Researcher: The target is L14e, an archaeal protein of the 50S ribosomal subunit, and the binder is a nanobody.

Target sequence: MFKPGLICRKTAGQEKGRVCIVLDVKDNLATIDGYVRKRKCNIGHLEPLASVELPNGASHEDILVLLEASGFKNGGIDKKKKAMKERWKKKSKAR

Starting nanobody: EVQLVESGGGLVQAGGSLRLSCVASGITIEDNALAWYRQPPGNERDWVATIYGEILAYADSVKGRFTVSRDNAKNTLYLQMNSLEPEDTATYYCWDFFSDIWGQGTLVTVSS

This is the structural model for those sequences.
Amino acid sequence: MFKPGLICRKTAGQEKGRVCIVLDVKDNLATIDGYVRKRKCNIGHLEPLASVELPNGASHEDILVLLEASGFKNGGIDKKKKAMKERWKKKSKAR
Amino acid sequence: EVQLVESGGGLVQAGGSLRLSCVASGITIEDNALAWYRQPPGNERDWVATIYGEILAYADSVKGRFTVSRDNAKNTLYLQMNSLEPEDTATYYCWDFFSDIWGQGTLVTVSS
């Protein structure tokens, strides 16, 4: 069932194969974010992979950390992954 | 230096339970994204569960049977495994996203 917190793979379009998470569902349209542009997407173009309980207000960065830590990878985005890890290292040390 | 040490693995009969521990040093578990992975004999390492802030995520194959949690006072990550099946047989690893450091692994064998 398509609902907020569903991790999916896109099955169509320019971003086919990229992993995302559903933020909201209205009718046949899901608002998605992740290794895709944040946008609305027809649920018929999404393949469910896993489900999480996503807190309200999760940022794009939080979503990427979740996907990466959960083994859902987006090939060819090493620079973003490295920068994201560096920011988390600084946040962890600042405490 | 980040260090993760797993323990709690062993031999258990199908339907049984085990609790795995991962003691962390060099990081504060509360502030990090941590995950359990497992590697079945002769296979690739598979994602099992992630804990990141208030987010808990589980692979479909373990959802409802496994629970990830942490004890911030002991800086320890746990994996409670219930209703174990022979297909759960694997070496279980904890992993820290920030440091990209893996523990040594702990072997779980589930007999029928």
């Amino acid at each position: 069932m398509f609902k907020p917190g569903l991790i999916c793979r896109k099955t169509a379009g320019q971003e086919k194969g990229r992993v995302c998470i559903v933020l909201d569902v209205k009718d046949n349209l899901a608002t998605i974010d992740g290794y895709v542009r944040k946008r609305k997407c027809n649920i018929g173009h999404l393949e469910p992979l896993a489900s999480v309980e996503l807190p309200n207000g999760a940022s794009h960065e939080d979503i990427l950390v979740l996907l990466e830590a959960s083994g859902f990878k987006n090939g060819g985005i090493d620079k973003k992954k490295k920068a994201m890890k560096e920011r988390w290292k600084k946040k962890s040390k600042a405490r | 230096e980040v260090q993760l040490v797993e323990s709690g693995g062993g031999l258990v009969q199908a339907g049984g339970s085990l609790r795995l521990s991962c003691v962390a040093s060099g990081i504060t578990i509360e502030d990090n994204a941590l995950a359990w992975y497992r590697q079945p004999p002769g296979n690739e390492r598979d994602w099992v569960a992630t804990i990141y802030g208030e987010i808990l995520a589980y692979a479909d194959s373990v959802k409802g049977r496994f629970t990830v949690s942490r004890d911030n006072a002991k800086n320890t990550l746990y994996l409670q495994m219930n209703s174990l099946e022979p297909e759960d047989t694997a070496t279980y690893y904890c992993w820290d996203f920030f440091s990209d450091i893996w523990g040594q692994g702990t072997l779980v064998t589930v007999s029928s």

Where is the site?

Modeller: It covers the target helix bearing Asp62, Val65, Leu66, Glu68, Ala69 and Ser70, a neighbouring strand from Leu49 to Glu53, and loop residues including Pro55 and Phe72. The nanobody meets it mainly through CDR2, CDR3 and the framework residues Tyr37 and Trp47. Numbering is sequential along each chain, with no antibody scheme. All structures and binding effects here are computed, and only experiments could confirm them.

Researcher: Taking the best design so far as the reference, what does Y52F do in CDR2?

Modeller: The predicted effect is neutral, so the reference stays. Tyr52 hydrogen-bonds to target Asp62 and lies against Asp62, Val65 and Trp88. Phenylalanine gives up the bond and the Trp88 contact but keeps the other packing, suggesting that the ring matters more than its hydroxyl.

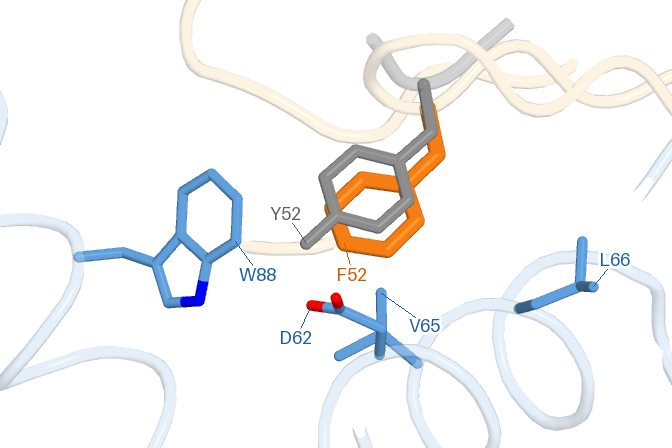
Y52F beside Asp62, Val65, Leu66 and Trp88, with the old side chain gray, the new one orange and target residues blue. The close-ups each come from a single predicted structure, whose polar contacts are dashed; the text counts only contacts that most of the models share.

Researcher: What about F97Y with S99T, both in CDR3?

Modeller: The pair is expected to help, and this mutant becomes the reference. Tyr97 keeps phenylalanine's contacts with target Val65, Glu68 and Ala69, leaves Lys85, and adds a hydrogen bond to Glu68. Position 99 has no stable contact either way. A hydroxyl meeting a carboxylate is a plausible explanation, though the substitutions are not separated.

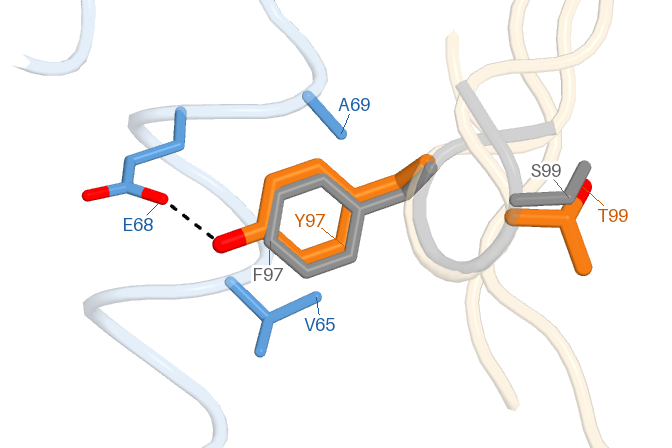
F97Y and S99T with target Val65, Glu68 and Ala69.

Researcher: And T50R with Y58L in CDR2?

Modeller: The predicted effect is strongly negative, and neither is kept. In the reference, Thr50 hydrogen-bonds to target Ser70, while Tyr58 only grazes Ser51. The mutant has no reliable placement, so its contacts are unknown. Arginine may be too long for threonine's space against the helix, but Y58L could contribute.

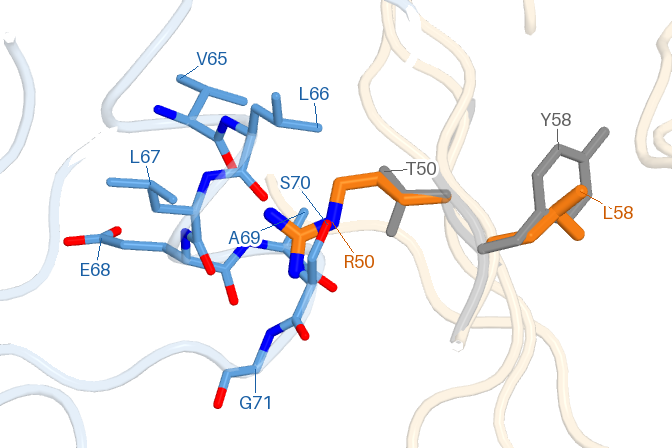
T50R and Y58L with the target stretch from Val65 to Gly71.

Researcher: How does L56K fare in CDR2?

Modeller: It is far superior by the score and becomes the reference. Leu56 already makes a backbone hydrogen bond with target Glu53; lysine retains it and also rests against that residue. Elsewhere, binder Tyr58 gains a backbone bond with target Ser51, Trp47 reaches target Ala50, and Ala57 reaches target Leu66. A positive side chain probably suits the acidic neighbour and helps seat CDR2 along the strand, although no salt bridge appears.

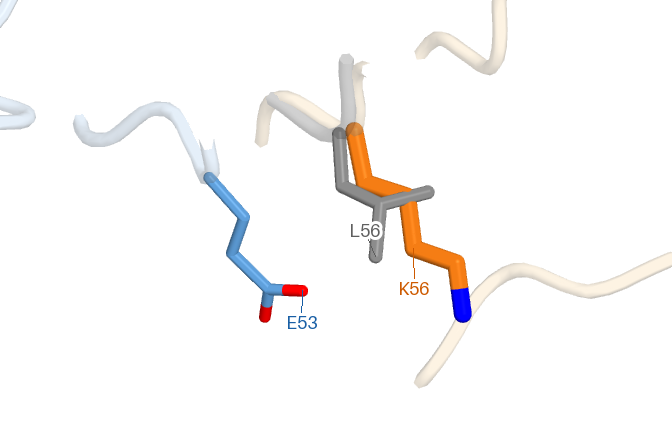
L56K next to target Glu53.

Researcher: What happens with Y52S?

Modeller: It is expected to hurt and is dropped. Tyrosine's hydrogen bond to target Asp62 and its packing on Asp62 and Val65 give way to faint contact with Val65 and Leu66. Binder Tyr37 also loses its bond to the backbone of target Gly71. Serine seems too small to cover the helix, despite some new contacts by neighbours.

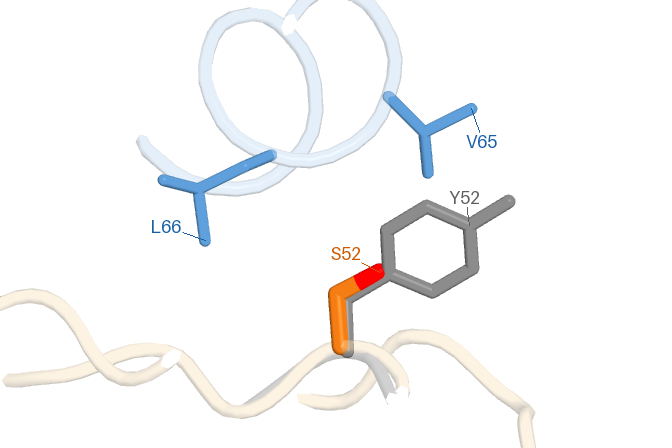
Y52S with target Val65 and Leu66.

Researcher: And Y52F on the current reference?

Modeller: The score is about level, so tyrosine stays. Phenylalanine loses the hydrogen bond to target Asp62 but still covers Asp62 and Val65, and here touches Trp88. Compared with serine, this points to the ring as the useful part.

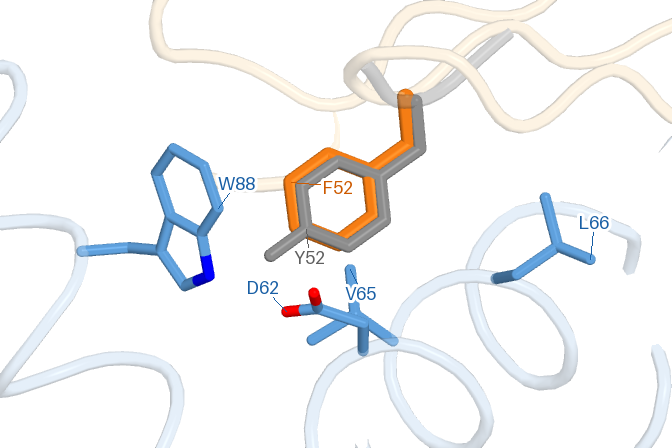
Y52F among target Asp62, Val65, Leu66 and Trp88.

Researcher: What about T50Y in CDR2 with F98I in CDR3?

Modeller: This mutant is far inferior by the score and is discarded. Thr50 normally touches target Leu66 and bonds to Ser70, while Phe98 lies against target Val65, Lys85 and Trp88. No dependable arrangement emerges for the mutant. Crowding at position 50 would fit both this result and the arginine one, but neither substitution is seen alone.

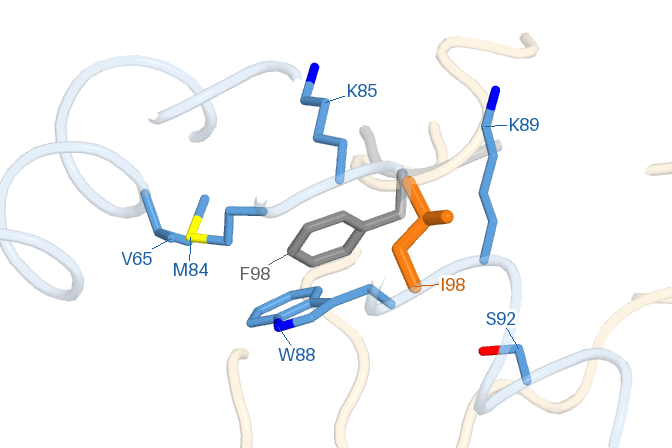
F98I with target Val65, Lys85, Trp88 and their neighbours.

Researcher: What does Y97E do?

Modeller: It is expected to hurt badly, so Tyr97 remains. Glutamate still touches target Glu68 and Ala69, but loses the packing on Val65 and Lys85 and the hydrogen bonds to Glu68 and Lys85. It also puts a negative charge beside Glu68. Repulsion and the missing ring probably both count.

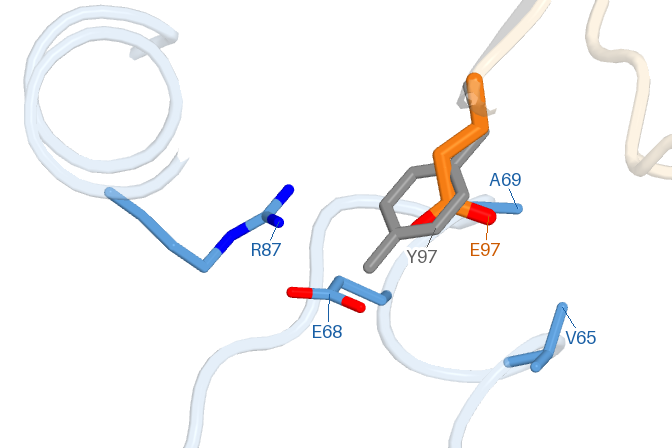
Y97E near target Val65, Glu68, Ala69 and Arg87.

Researcher: And D31L in CDR1?

Modeller: The predicted effect is negligible, and it is not adopted. Asp31 forms a salt bridge with target Arg95 in the starting design, but in this reference merely brushes Trp88. Leucine makes no lasting contact, and binder Asn32 comes away from Trp88. This edge seems to contribute little.

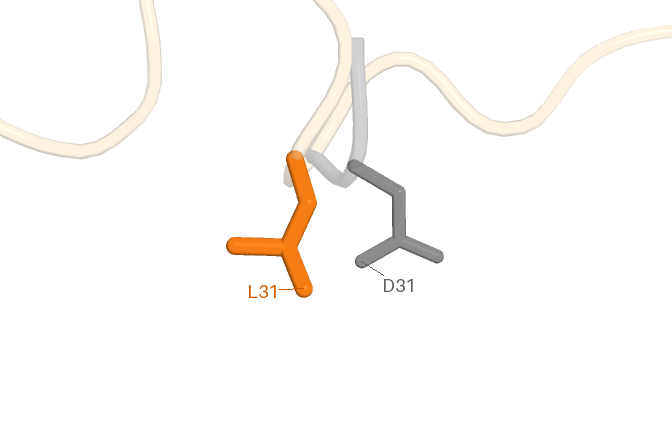
D31L, with no target residue close enough to be drawn.

Researcher: How about K56Y with A57W in CDR2?

Modeller: Together they have a strongly negative predicted effect and are rejected. Tyr56 hardly meets target Glu53, losing lysine's backbone bond and packing. Trp57 extends alanine's contacts with target Val52 and Leu66 to Ile21, Leu67 and Ser70, and bonds to the Glu53 backbone. However, binder Trp47 leaves target Ala50 and Phe72. The bulky ring may gain its contacts by displacing neighbours, though losing lysine could matter too.

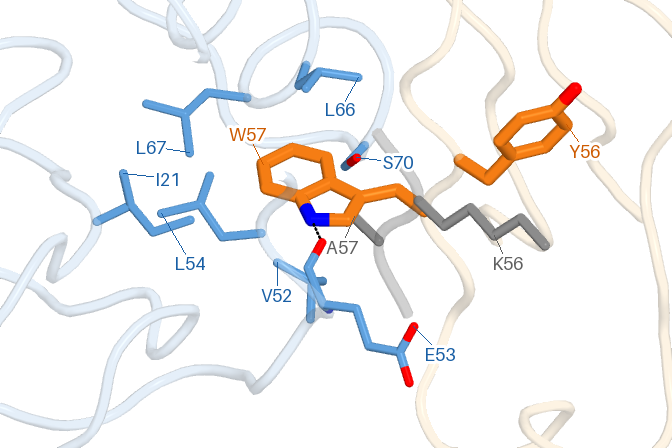
K56Y and A57W with target Ile21, Val52, Glu53, Leu66 and nearby residues.

Researcher: What of I55L in CDR2 with F98H?

Modeller: They come out roughly even by the score, leaving the reference unchanged. Leu55 keeps isoleucine's contacts with target Leu54, Pro55 and Leu66 and adds Val52 and Asp62. His98 only skims target Val65, where phenylalanine packs against Val65, Lys85 and Trp88. A gain may offset a loss, or both may be minor.

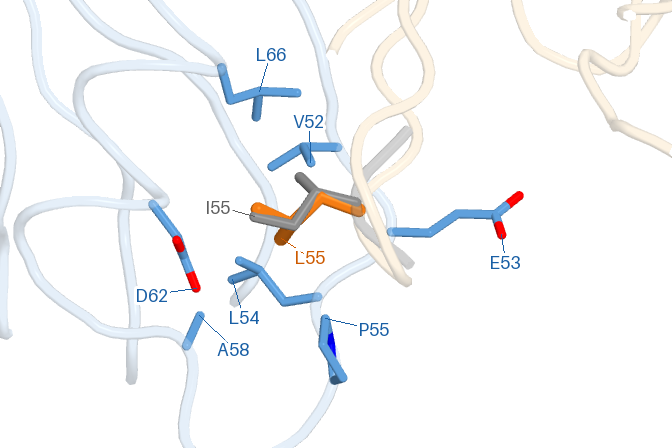
I55L among target Val52, Leu54, Pro55, Asp62 and Leu66.

Researcher: And I55V?

Modeller: The predicted effect is strongly negative, so it is left behind. Valine keeps target Pro55 and Leu66 and picks up Val52, but loses Leu54. Binder Tyr37 loses its bond to the target Ala69 backbone, while binder Thr50 shifts from Leu66 to Ala69. The shorter side chain may underfill this hydrophobic patch and let the interface slip.

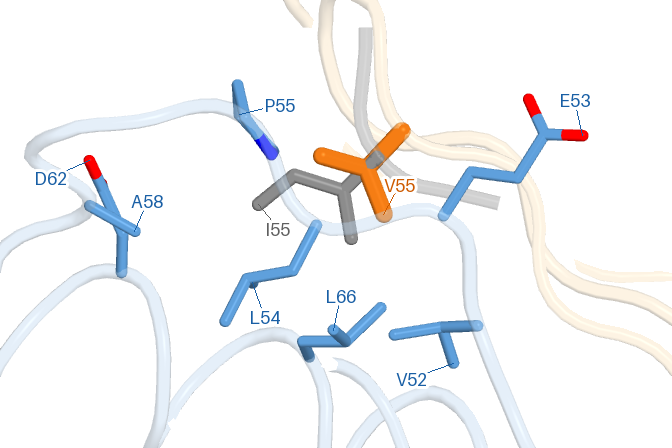
I55V with target Val52, Leu54, Pro55 and Leu66.

Researcher: What about T28R in CDR1 with I55M?

Modeller: The mutant is superior by the score and takes over as the reference. Position 28 has no persistent target contact before or after. Met55 retains target Leu54, Pro55 and Leu66 and adds Val52 and Asp62, so its flexible length may fill the patch well. Yet leucine reaches the same residues without an overall gain in its mutant, so contacts alone don't settle this, and Arg28 may contribute.

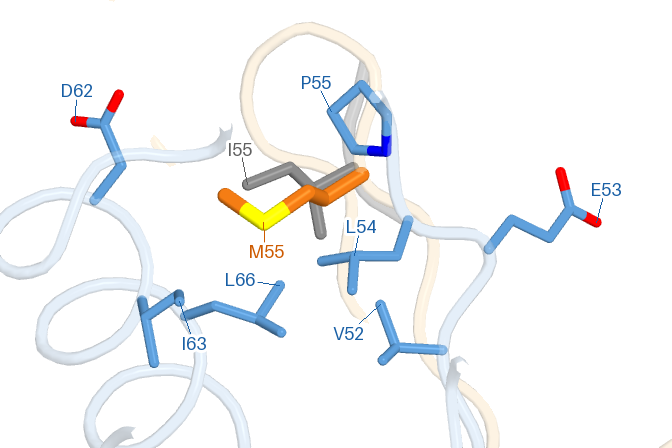
I55M among target Val52, Leu54, Pro55, Asp62, Ile63 and Leu66.

Researcher: How does A57L fare?

Modeller: It is expected to hurt greatly, and alanine stays. Leucine keeps target Leu66 but trades Val52 for Ile7 and Phe72. Meanwhile binder Trp47 loses target Ala50 and Phe72, as in the tryptophan mutant, and Thr50 loses target Leu66. A larger residue here appears to compete with the binder's own packing.

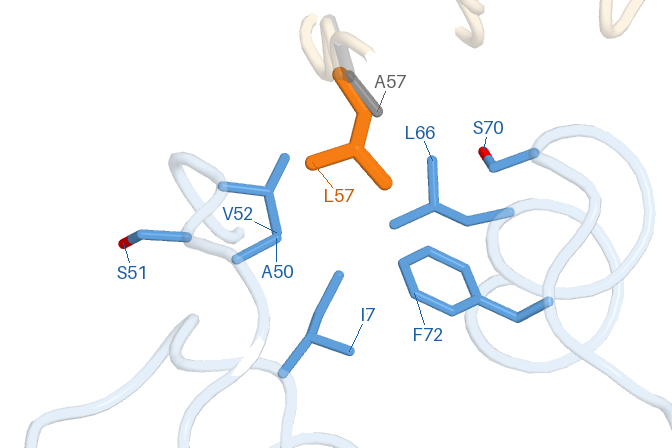
A57L with target Ile7, Val52, Leu66, Phe72 and their neighbours.

Researcher: And N32E in CDR1?

Modeller: No real change is predicted, and it is not carried forward. Neither asparagine nor glutamate holds a contact with the target, so the added charge apparently has little to act on.

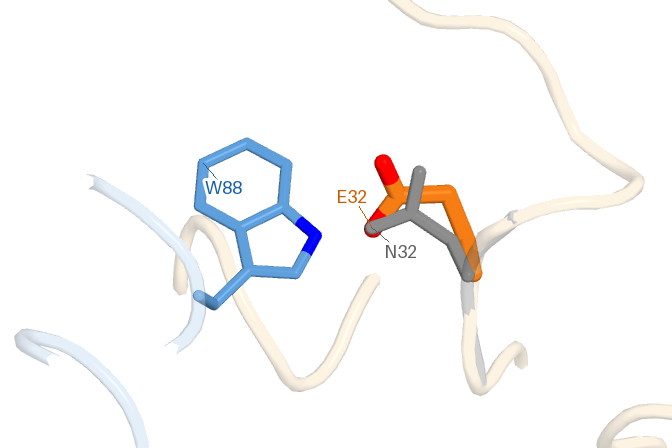
N32E with target Trp88.

Researcher: What does Y52D with Y58L do?

Modeller: That combination is far inferior by the score and is set aside. Asp52 only grazes target Asp62, Val65 and Leu66, losing tyrosine's packing and hydrogen bond. Leu58 preserves the backbone bond with target Ser51. Replacing a ring with an acid near Asp62 is the likelier cause, although Y58L cannot be cleared.

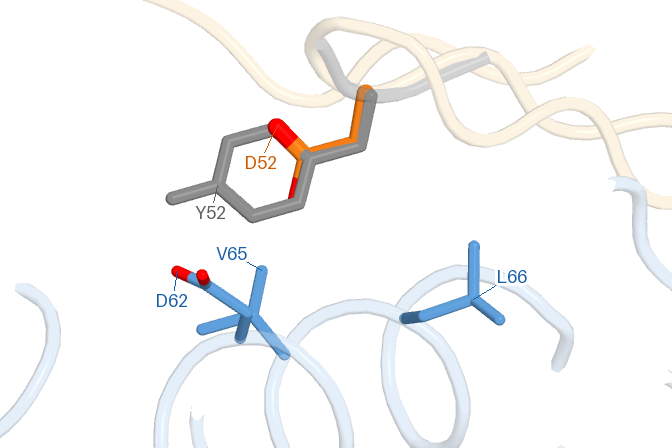
Y52D beside target Asp62, Val65 and Leu66.

Researcher: How about Y52F with F98Q?

Modeller: The predicted effect is neutral, and the reference stands. Phe52 again covers target Asp62 and Val65 without the hydrogen bond. Gln98 gives up phenylalanine's contact with target Val65, suggesting that position 98 carries little in this design.

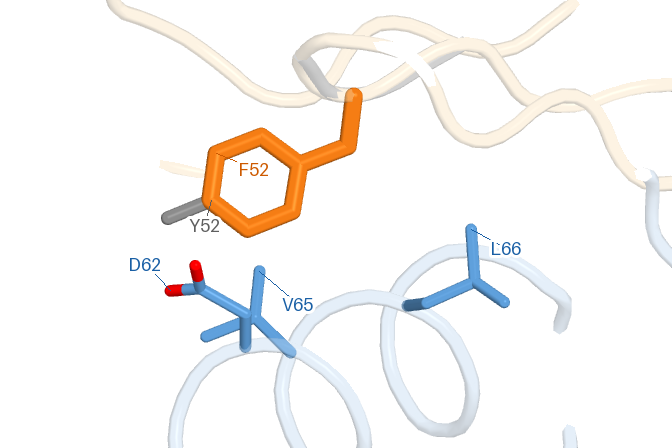
Y52F against target Asp62, Val65 and Leu66.

Researcher: And Y52T with E54D, both in CDR2?

Modeller: These are expected to hurt and are not kept. Thr52 touches target Leu66 instead of Asp62 and Val65, while Asp54 rests on target Pro55 just as glutamate does. Binder Tyr97 also loses its bond to target Glu68. Losing the ring would fit the serine result, though E54D may share responsibility.

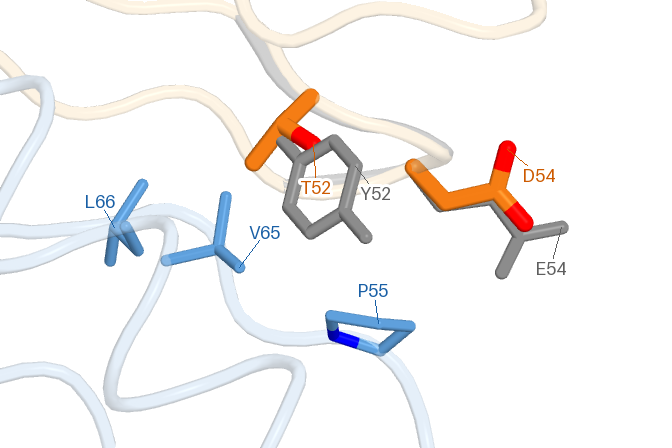
Y52T and E54D with target Pro55, Val65 and Leu66.

Researcher: Which design is best overall?

Modeller: The one carrying T28R, I55M, L56K, F97Y and S99T. It is far superior to the start by the score, and its interface is predicted with confidence.

Final nanobody: EVQLVESGGGLVQAGGSLRLSCVASGIRIEDNALAWYRQPPGNERDWVATIYGEMKAYADSVKGRFTVSRDNAKNTLYLQMNSLEPEDTATYYCWDYFTDIWGQGTLVTVSS

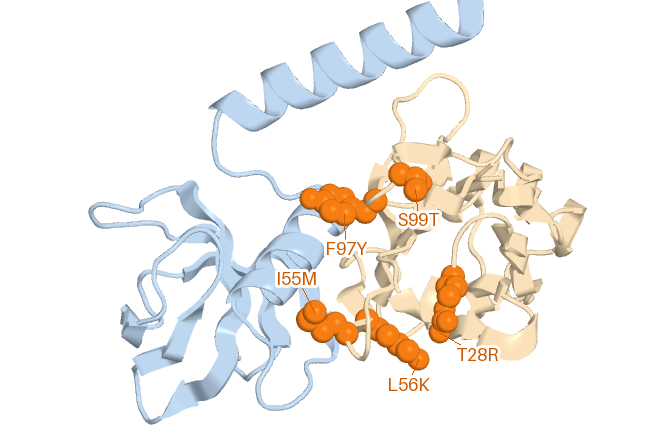
The final complex, with the target pale blue, the binder pale orange and side chains that differ from the start as orange spheres.

Researcher: What does this target want from a binder?

Modeller: The predictions favor a CDR2 that lies along the target strand, with backbone bonds from positions 56 and 58 to Glu53 and Ser51. They favor lysine at 56 beside Glu53, a long hydrophobic residue such as methionine at 55, and a small alanine at 57 against target Val52 and Leu66.

On the helix, they favor an aromatic ring at binder position 52 over target Asp62 and Val65, with the hydroxyl optional, and tyrosine at 97 bonding to target Glu68. Binder Thr50 bonds to target Ser70, while framework Tyr37 holds the target Ala69 backbone and Trp47 covers target Ala50, Ser70 and Phe72. Binder positions 31, 32 and 98 look more tolerant.

The predictions argue against shortening 55, enlarging 57, removing the ring at 52, and placing acids beside target Asp62 or Glu68. Bulk at 50 also looks risky, though that evidence comes only from paired substitutions.